Sequence changes in a minibinder against Csm3

The starting design is a 63-residue minibinder of two helices joined by a loop. It lies against the CRISPR system Cms endoribonuclease Csm3 from Bacteroidota, with helix 2 supplying most of the interface.

Target sequence: MTTTRLKKKVVYTGTIILKTGLHIGGTNAALNIGGPDKFVVRNPLTNIPYIPGSSLKGKLRCLVELANGESNEGKPSNNPQSKAGALFGTAGDSESNHASRLIVRDAVMATQNDDENELKIFGLKRSDIPDFSNTDLPFTESKTEVNIDRITAKANPRTFERVPAGAFFKLEMILNIFEGEDENSLRGTLNQGITLLHDDYLGGNGSRGYGQVGIKIIKEDEKTY

Starting design: ESPEELYNRLYDEFEEEFYEAKEEVKEENDDDDGEDTLEEIYYIYNYYKSKFERKYEEELEEQ

Predicted starting complex, target first:
Amino acid sequence: MTTTRLKKKVVYTGTIILKTGLHIGGTNAALNIGGPDKFVVRNPLTNIPYIPGSSLKGKLRCLVELANGESNEGKPSNNPQSKAGALFGTAGDSESNHASRLIVRDAVMATQNDDENELKIFGLKRSDIPDFSNTDLPFTESKTEVNIDRITAKANPRTFERVPAGAFFKLEMILNIFEGEDENSLRGTLNQGITLLHDDYLGGNGSRGYGQVGIKIIKEDEKTY
Amino acid sequence: ESPEELYNRLYDEFEEEFYEAKEEVKEENDDDDGEDTLEEIYYIYNYYKSKFERKYEEELEEQ
Repeated sequence: MTTTRLKKKVVYTGTIILKTGLHIGGTNAALNIGGPDKFVVRNPLTNIPYIPGSSLKGKLRCLVELANGESNEGKPSNNPQSKAGALFGTAGDSESNHASRLIVRDAVMATQNDDENELKIFGLKRSDIPDFSNTDLPFTESKTEVNIDRITAKANPRTFERVPAGAFFKLEMILNIFEGEDENSLRGTLNQGITLLHDDYLGGNGSRGYGQVGIKIIKEDEKTY
Repeated sequence: ESPEELYNRLYDEFEEEFYEAKEEVKEENDDDDGEDTLEEIYYIYNYYKSKFERKYEEELEEQ
């Protein structure tokens, strides 16, 4: 643990744009296998879809670990000296325990009801935001995917809720850098993850073309201590 | 085996692997719904899904 002195905090502000429709299920969907799903995760008070910080962070970590050969047999690496371990943290005994340096906040979908000044903070204008008034469900579309059962040769349709392509999500990440840490390595690992994600997908059904995203960081606010 | 049949078989394998790994994570964390537990579950979801996709592409090329 290197918590004796915080050296720098970097606040990344930007947006995630959907190039193809996005499905991230809540605890029922991708996290609870065994049933057809498939609703997207939403804030229950506003009914607005969001990308959980844990979902984005888990994906970024997975991509970084696979790219760097750091995977631990289907579990996150527990090596605090690895690129992923240094950035995303590790759990374990005192030698392997390393708190995450990256906070990824929930990214709420931008809507036309958002305050214009808030949209500007994330690099958006109200004119960029799709008109969701004609979607089949609040803010989302349904798409039926068909699988053929090998034994019966029957079609097994599954209907997935997705946030449509063209939606924007308001992104905020916070990187904490402590004295003695390699700032360039931490920033580089985060940038590596973002680059890998651009060539991959987020959420479910990537093999069917879901979840292609772009991340645009418009501001990096640094505070040195 | 058709490409669709291969996809479905490997997808079922992925679901079984992910379900078992998810249950292990939940047991290790006493069914805690905290952010760290959810992050790990999303990590293993993406890990096993990537494994399934690579396996599908490799087996498809072998046909």

On binder helix 2, E39 forms a salt bridge with target K57, Y42 rests against target S54 and S55, and Y43 sits between the target helix bearing E65 and the loop bearing K75. Farther along, binder K49 and E53 meet target Y201. Helix 1 adds salt bridges from E15 to target R158 and from E24 and E28 to target K75.

All structures and binding outcomes here are computed predictions, not measurements. Each mutant is made from, and compared with, the incumbent, the best design so far. Changes always refer to binder residues.

1. E28D greatly reduces predicted binding. E28, on helix 1, forms a salt bridge with target K75, and the mutant cannot be placed reliably on the target. Aspartate keeps the charge but is one methylene shorter, so reach may matter here.

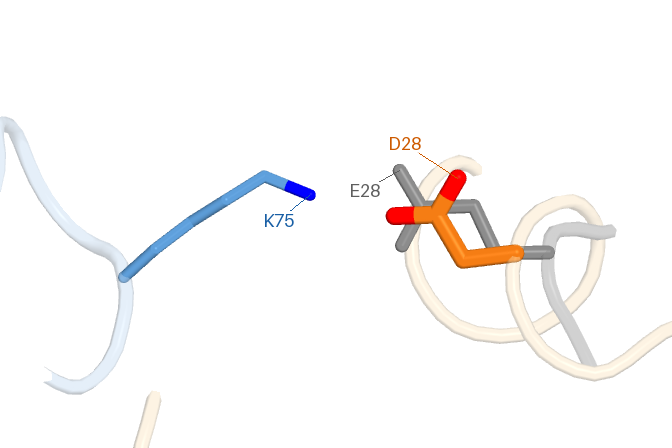
E28D overlaid on the incumbent's pose near target K75, with the old side chain gray, the new one orange and target residues blue. Dashes in these pictures mark polar contacts in a single prediction; the text goes by what most predictions agree on, which may be fewer bonds.

2. E53D is predicted to bind better and becomes the incumbent. On helix 2, E53 hydrogen-bonds to target Y201 and the backbone of target S207. D53 keeps the bond to Y201 and bonds to the serine side chain instead, while binder Y7 and N8 gain contact with target R208 and I148, respectively. In this background, the shorter acid may fit the two hydroxyls more comfortably.

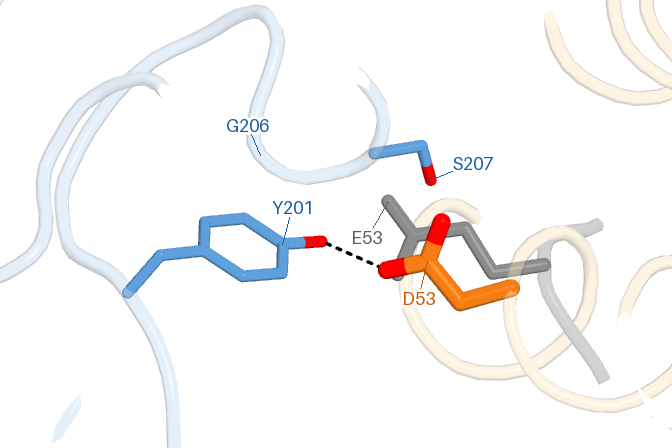
E53D with target Y201, G206 and S207.

3. With K49Y, F52M and D53E, predicted affinity is much lower. Y49 and E53 both stay against target Y201, but M52 loses the phenylalanine's contact with target S207, position 53 loses its hydrogen bond to that serine, and the binder shifts. A looser hold on S207 is a plausible cause, though no single change can be blamed.

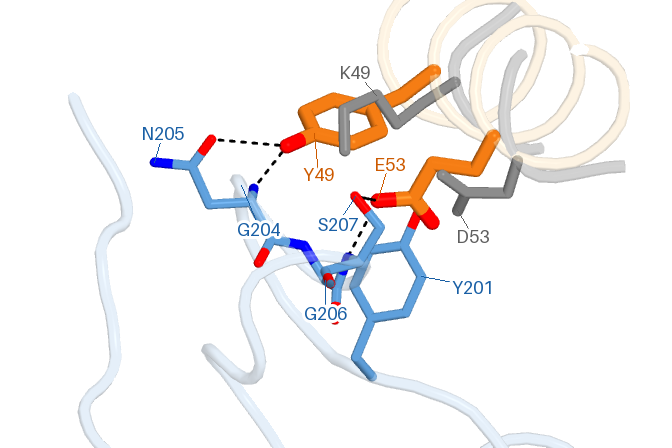
K49Y and D53E with target Y201 and G204 through S207.

4. The L38D, D53W mutant is expected to be a far weaker binder. D38, on helix 2, stays against target T27 and adds a hydrogen bond to it. W53 leans on target S207 but gives up the aspartate's bonds to that residue and target Y201. A bulky ring may suit this polar site poorly, although D38 could also contribute.

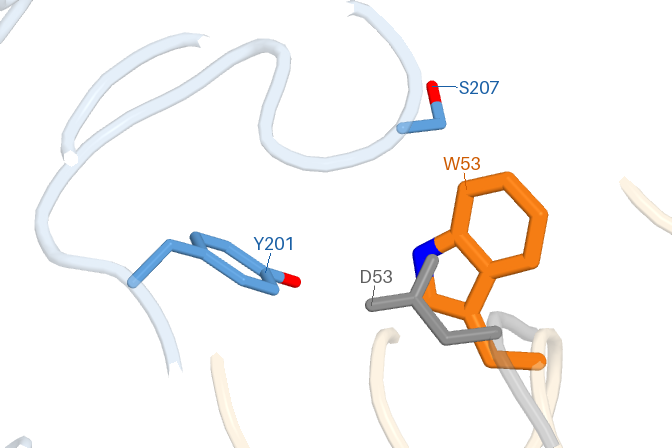
D53W with target Y201 and S207.

5. L38K and K49E together improve predicted binding, and both are carried forward. K38 contacts target T27 as the leucine does. E49 retains the lysine's contact with target Y201, adds target G204 and accepts a hydrogen bond from the backbone of target N205, suggesting that this loop suits a carboxylate. Binder D12 also gains a salt bridge with target R158. The share owed to each change is unresolved.

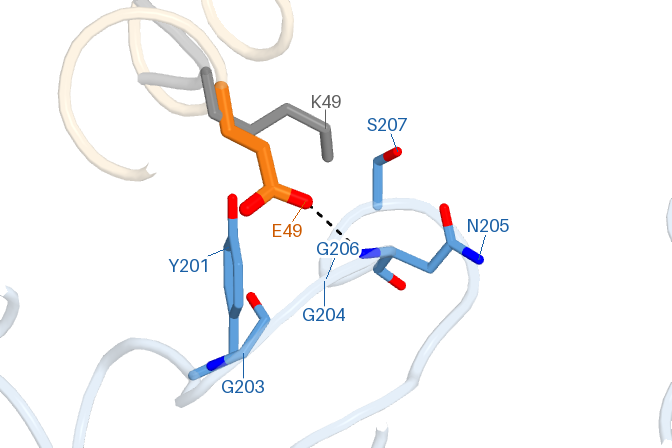
K49E with target Y201 and G203 through S207.

6. Predicted affinity is lower for E15S, E35S and I44Y. On helix 1, S15 loses the glutamate's salt bridge with target K38 and only grazes target I33. On helix 2, S35 gives up a marginal contact with target S54, while Y44 reaches target K75 and P76, where isoleucine only brushes target G74. The added packing may not repay the lost charge pair.

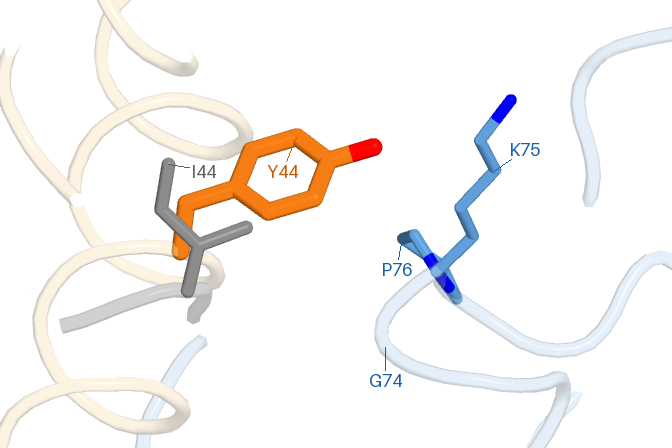
I44Y with target G74, K75 and P76.

7. The mutant carrying D12K and Y48E is predicted to bind much worse. D12, on helix 1, pairs with target R158, whereas Y48, on helix 2, has no persistent target contact. No dependable bound arrangement emerges for the mutant. Lysine may repel the arginine, and losing the tyrosine could disturb the binder's own fold.

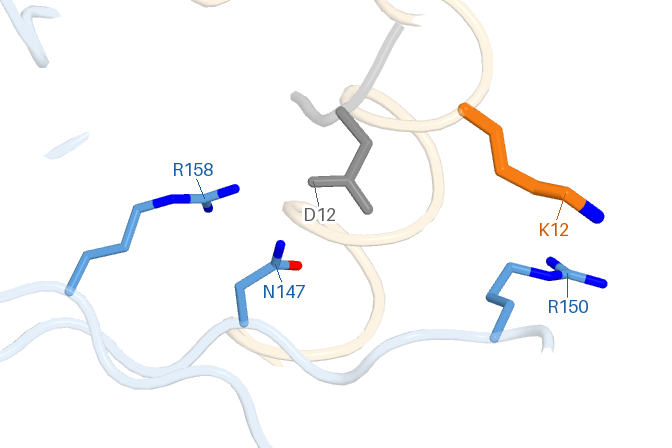
D12K overlaid on the incumbent's pose, with target N147, R150 and R158.

8. N8D alone reduces predicted binding. This helix 1 position trades contact with target N147 for a salt bridge with target R158. Its neighbor Y7 loses hydrogen bonds to target S207 and R208 and bonds to target N205 instead. The rearrangement may cost more than the new bridge provides.

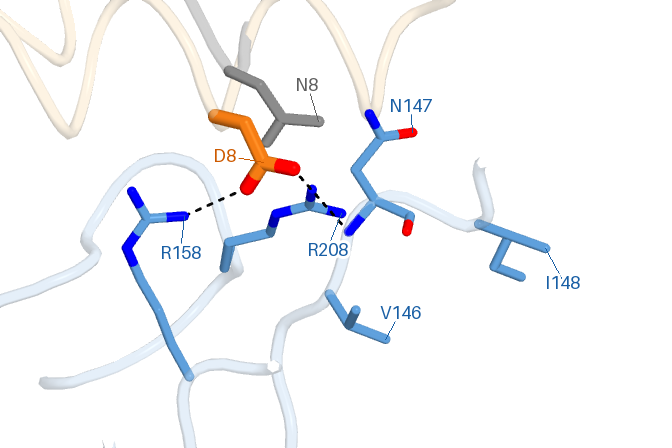
N8D with target V146, N147, I148, R158 and R208.

9. N46Q is expected to give a weaker binder. N46, midway along helix 2, lies against target K59 and C62. The longer glutamine hydrogen-bonds to K59 and the backbone of target G203 but leaves C62, and binder K38 comes away from target T27. A compact side chain may matter more here than extra hydrogen bonds.

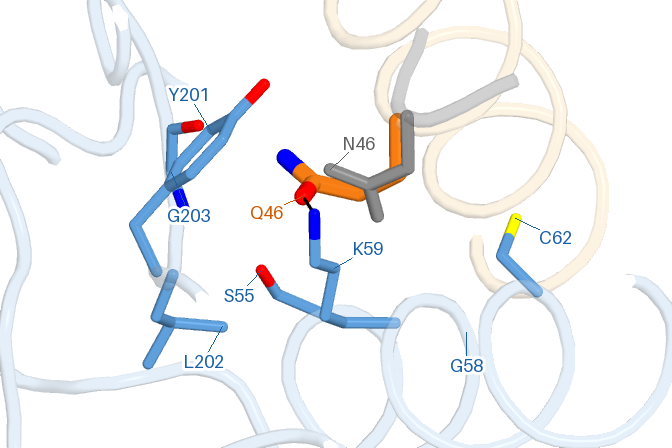
N46Q with nearby target residues, including K59, C62 and G203.

10. E20K with D53E leaves predicted binding essentially unchanged, and the incumbent stays. Position 20, on helix 1, makes no lasting target contact in either form. E53 exchanges the aspartate's bond to target Y201 for bonds along target N205, G206 and S207. With binder E49 present, either acid appears workable at position 53.

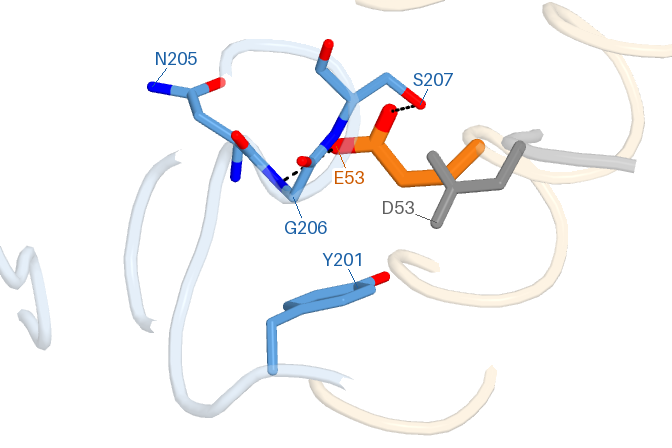
D53E with target Y201, N205, G206 and S207.

11. For Y43R with R54G, both on helix 2, predicted affinity is far lower. Y43 nestles among target R61, C62, E65, K75 and P76, hydrogen-bonding to E65 and the K75 backbone. R43 holds only the target loop from G74 to P76, so the tyrosine's link between helix and loop probably matters. G54 loses just a slight contact with target L66, but glycine may also destabilize the binder helix.

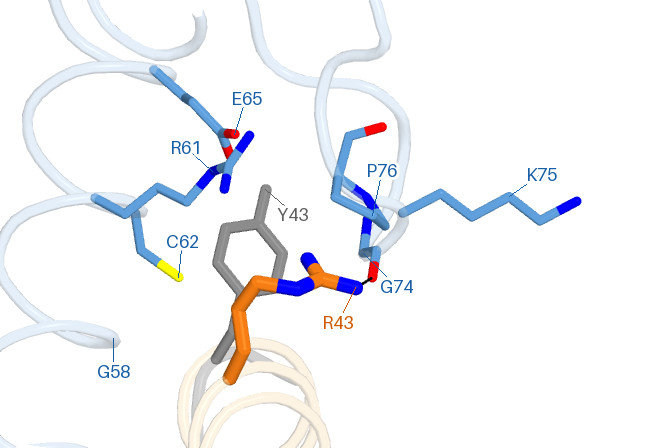
Y43R with target G58, R61, C62, E65 and G74 through P76.

12. Combining N8D with K26L sharply reduces predicted binding. Here D8 stays against target N147, as the asparagine does, while L26, on helix 1, loses the lysine's faint contacts with target T27 and N28. These small differences do not explain so large a drop.

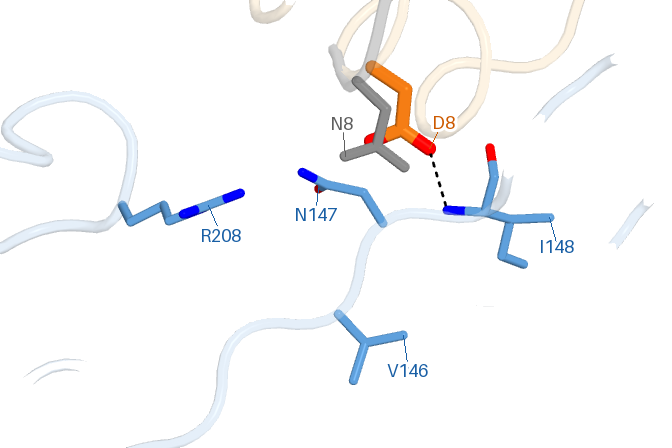
N8D with target V146, N147, I148 and R208.

13. The K26L, S50A mutant is predicted to bind worse. L26 again loses touch with target T27 and N28, and position 50, on helix 2, skims target L66 and Y201 as either serine or alanine. Both mutants containing K26L fare poorly, which casts suspicion on it without isolating it.

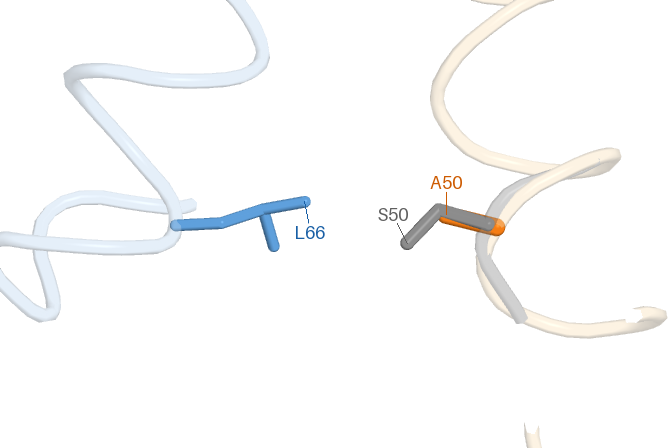
S50A with target L66.

14. D33S and I41R yield what is expected to be a much weaker binder. S33, in the loop, loses a glancing contact with target N28, and R41, on helix 2, meets target T27 as isoleucine does. Both changes make the binder less negative, perhaps a handicap at a site rich in lysine and arginine, but the contacts offer no clear explanation.

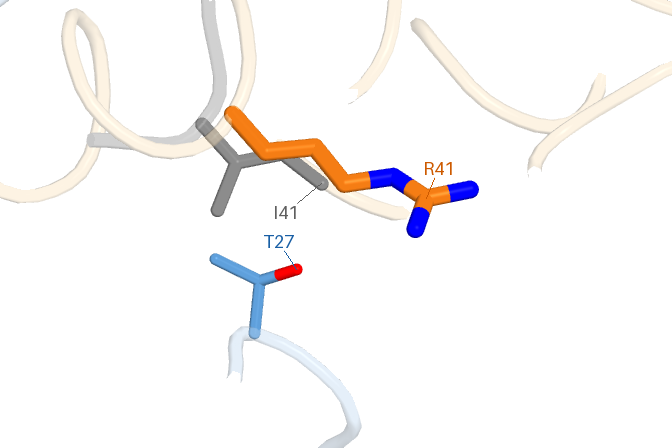
I41R with target T27.

15. With N8D, D31Y and N46A, predicted affinity is higher, and this mutant becomes the incumbent. D8 still meets target N147, loop position 31 still has no stable target contact, and A46 keeps the asparagine's contacts with target K59 and C62. The contacts therefore do not explain the gain. Since N8D alone and the longer Q46 are each unfavorable, the small alanine is a plausible but unproven contributor.

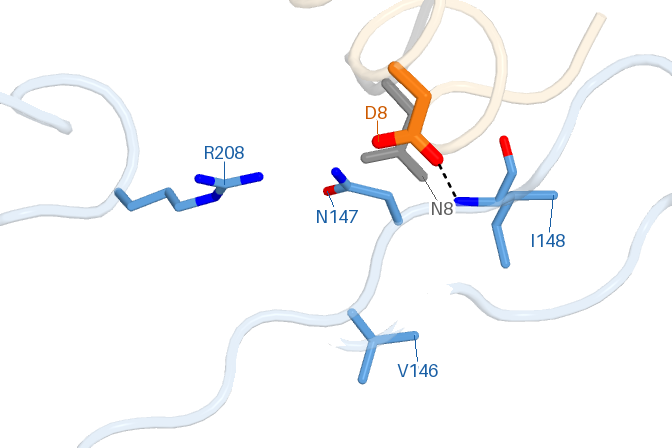
N8D beside target V146 through I148 and R208.

16. The reversions D8N, Y31D and K38L reduce predicted binding. Position 8 keeps its contact with target N147 and position 31 stays clear of the interface, but L38 leaves target T27 and only brushes target S54. This hints that lysine is useful at position 38 in this background, though the other reversions may share responsibility.

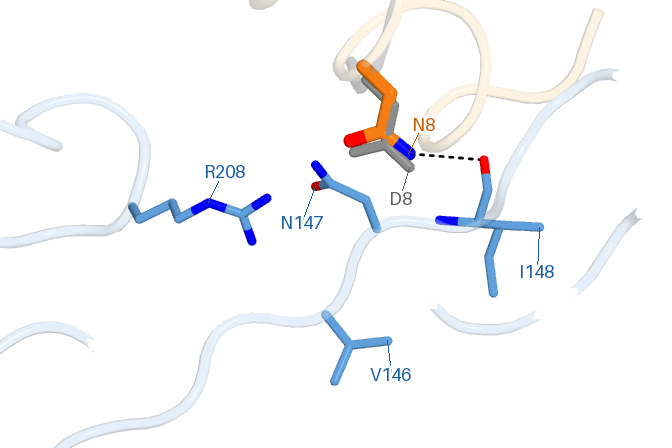
D8N with target V146, N147, I148 and R208.

The best design overall is mutant 15, which carries N8D, D31Y, L38K, N46A, K49E and E53D. It is predicted to bind far better than the starting design, and its interface is modelled with confidence.

Final design: ESPEELYDRLYDEFEEEFYEAKEEVKEENDYDDGEDTKEEIYYIYAYYESKFDRKYEEELEEQ

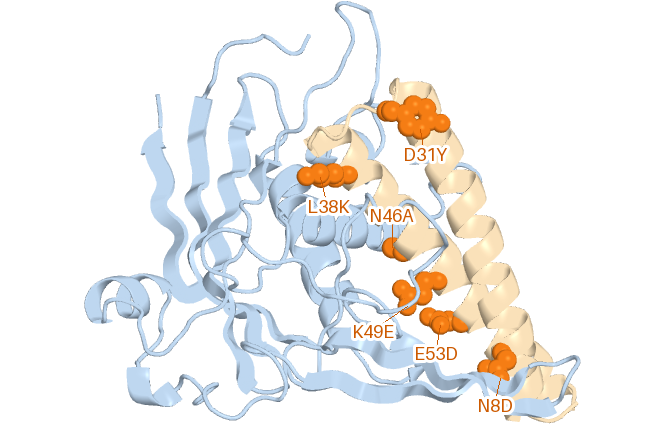
The final complex, with the target pale blue, the binder pale orange and side chains that differ from the start as orange spheres.

The predictions favor a binder with an aromatic center on helix 2 and acids around it. Binder Y43 spans the target's E65 helix and K75 loop, flanked by Y42 and Y47, whose roles are inferred from contacts alone. Carboxylates at binder positions 49 and 53 suit target Y201 and the stretch from G204 to S207. A small residue at 46, facing target K59 and C62, and lysine at 38, beside target T27, are favored in combination with other changes. Elsewhere, binder acids meet target bases: D12 with R158, E15 with K38 and R158, E24 and E28 with K75, and E39 with K57.

The predictions disfavor shortening binder E28, lengthening residue 46 to glutamine and introducing D8 on its own. Less certainly, because the changes come in groups, they argue against removing the acids at 12, 15 or 53, placing arginine at 41 or 43, and replacing K26 with leucine. An added hydrogen bond or salt bridge does not by itself ensure better predicted binding.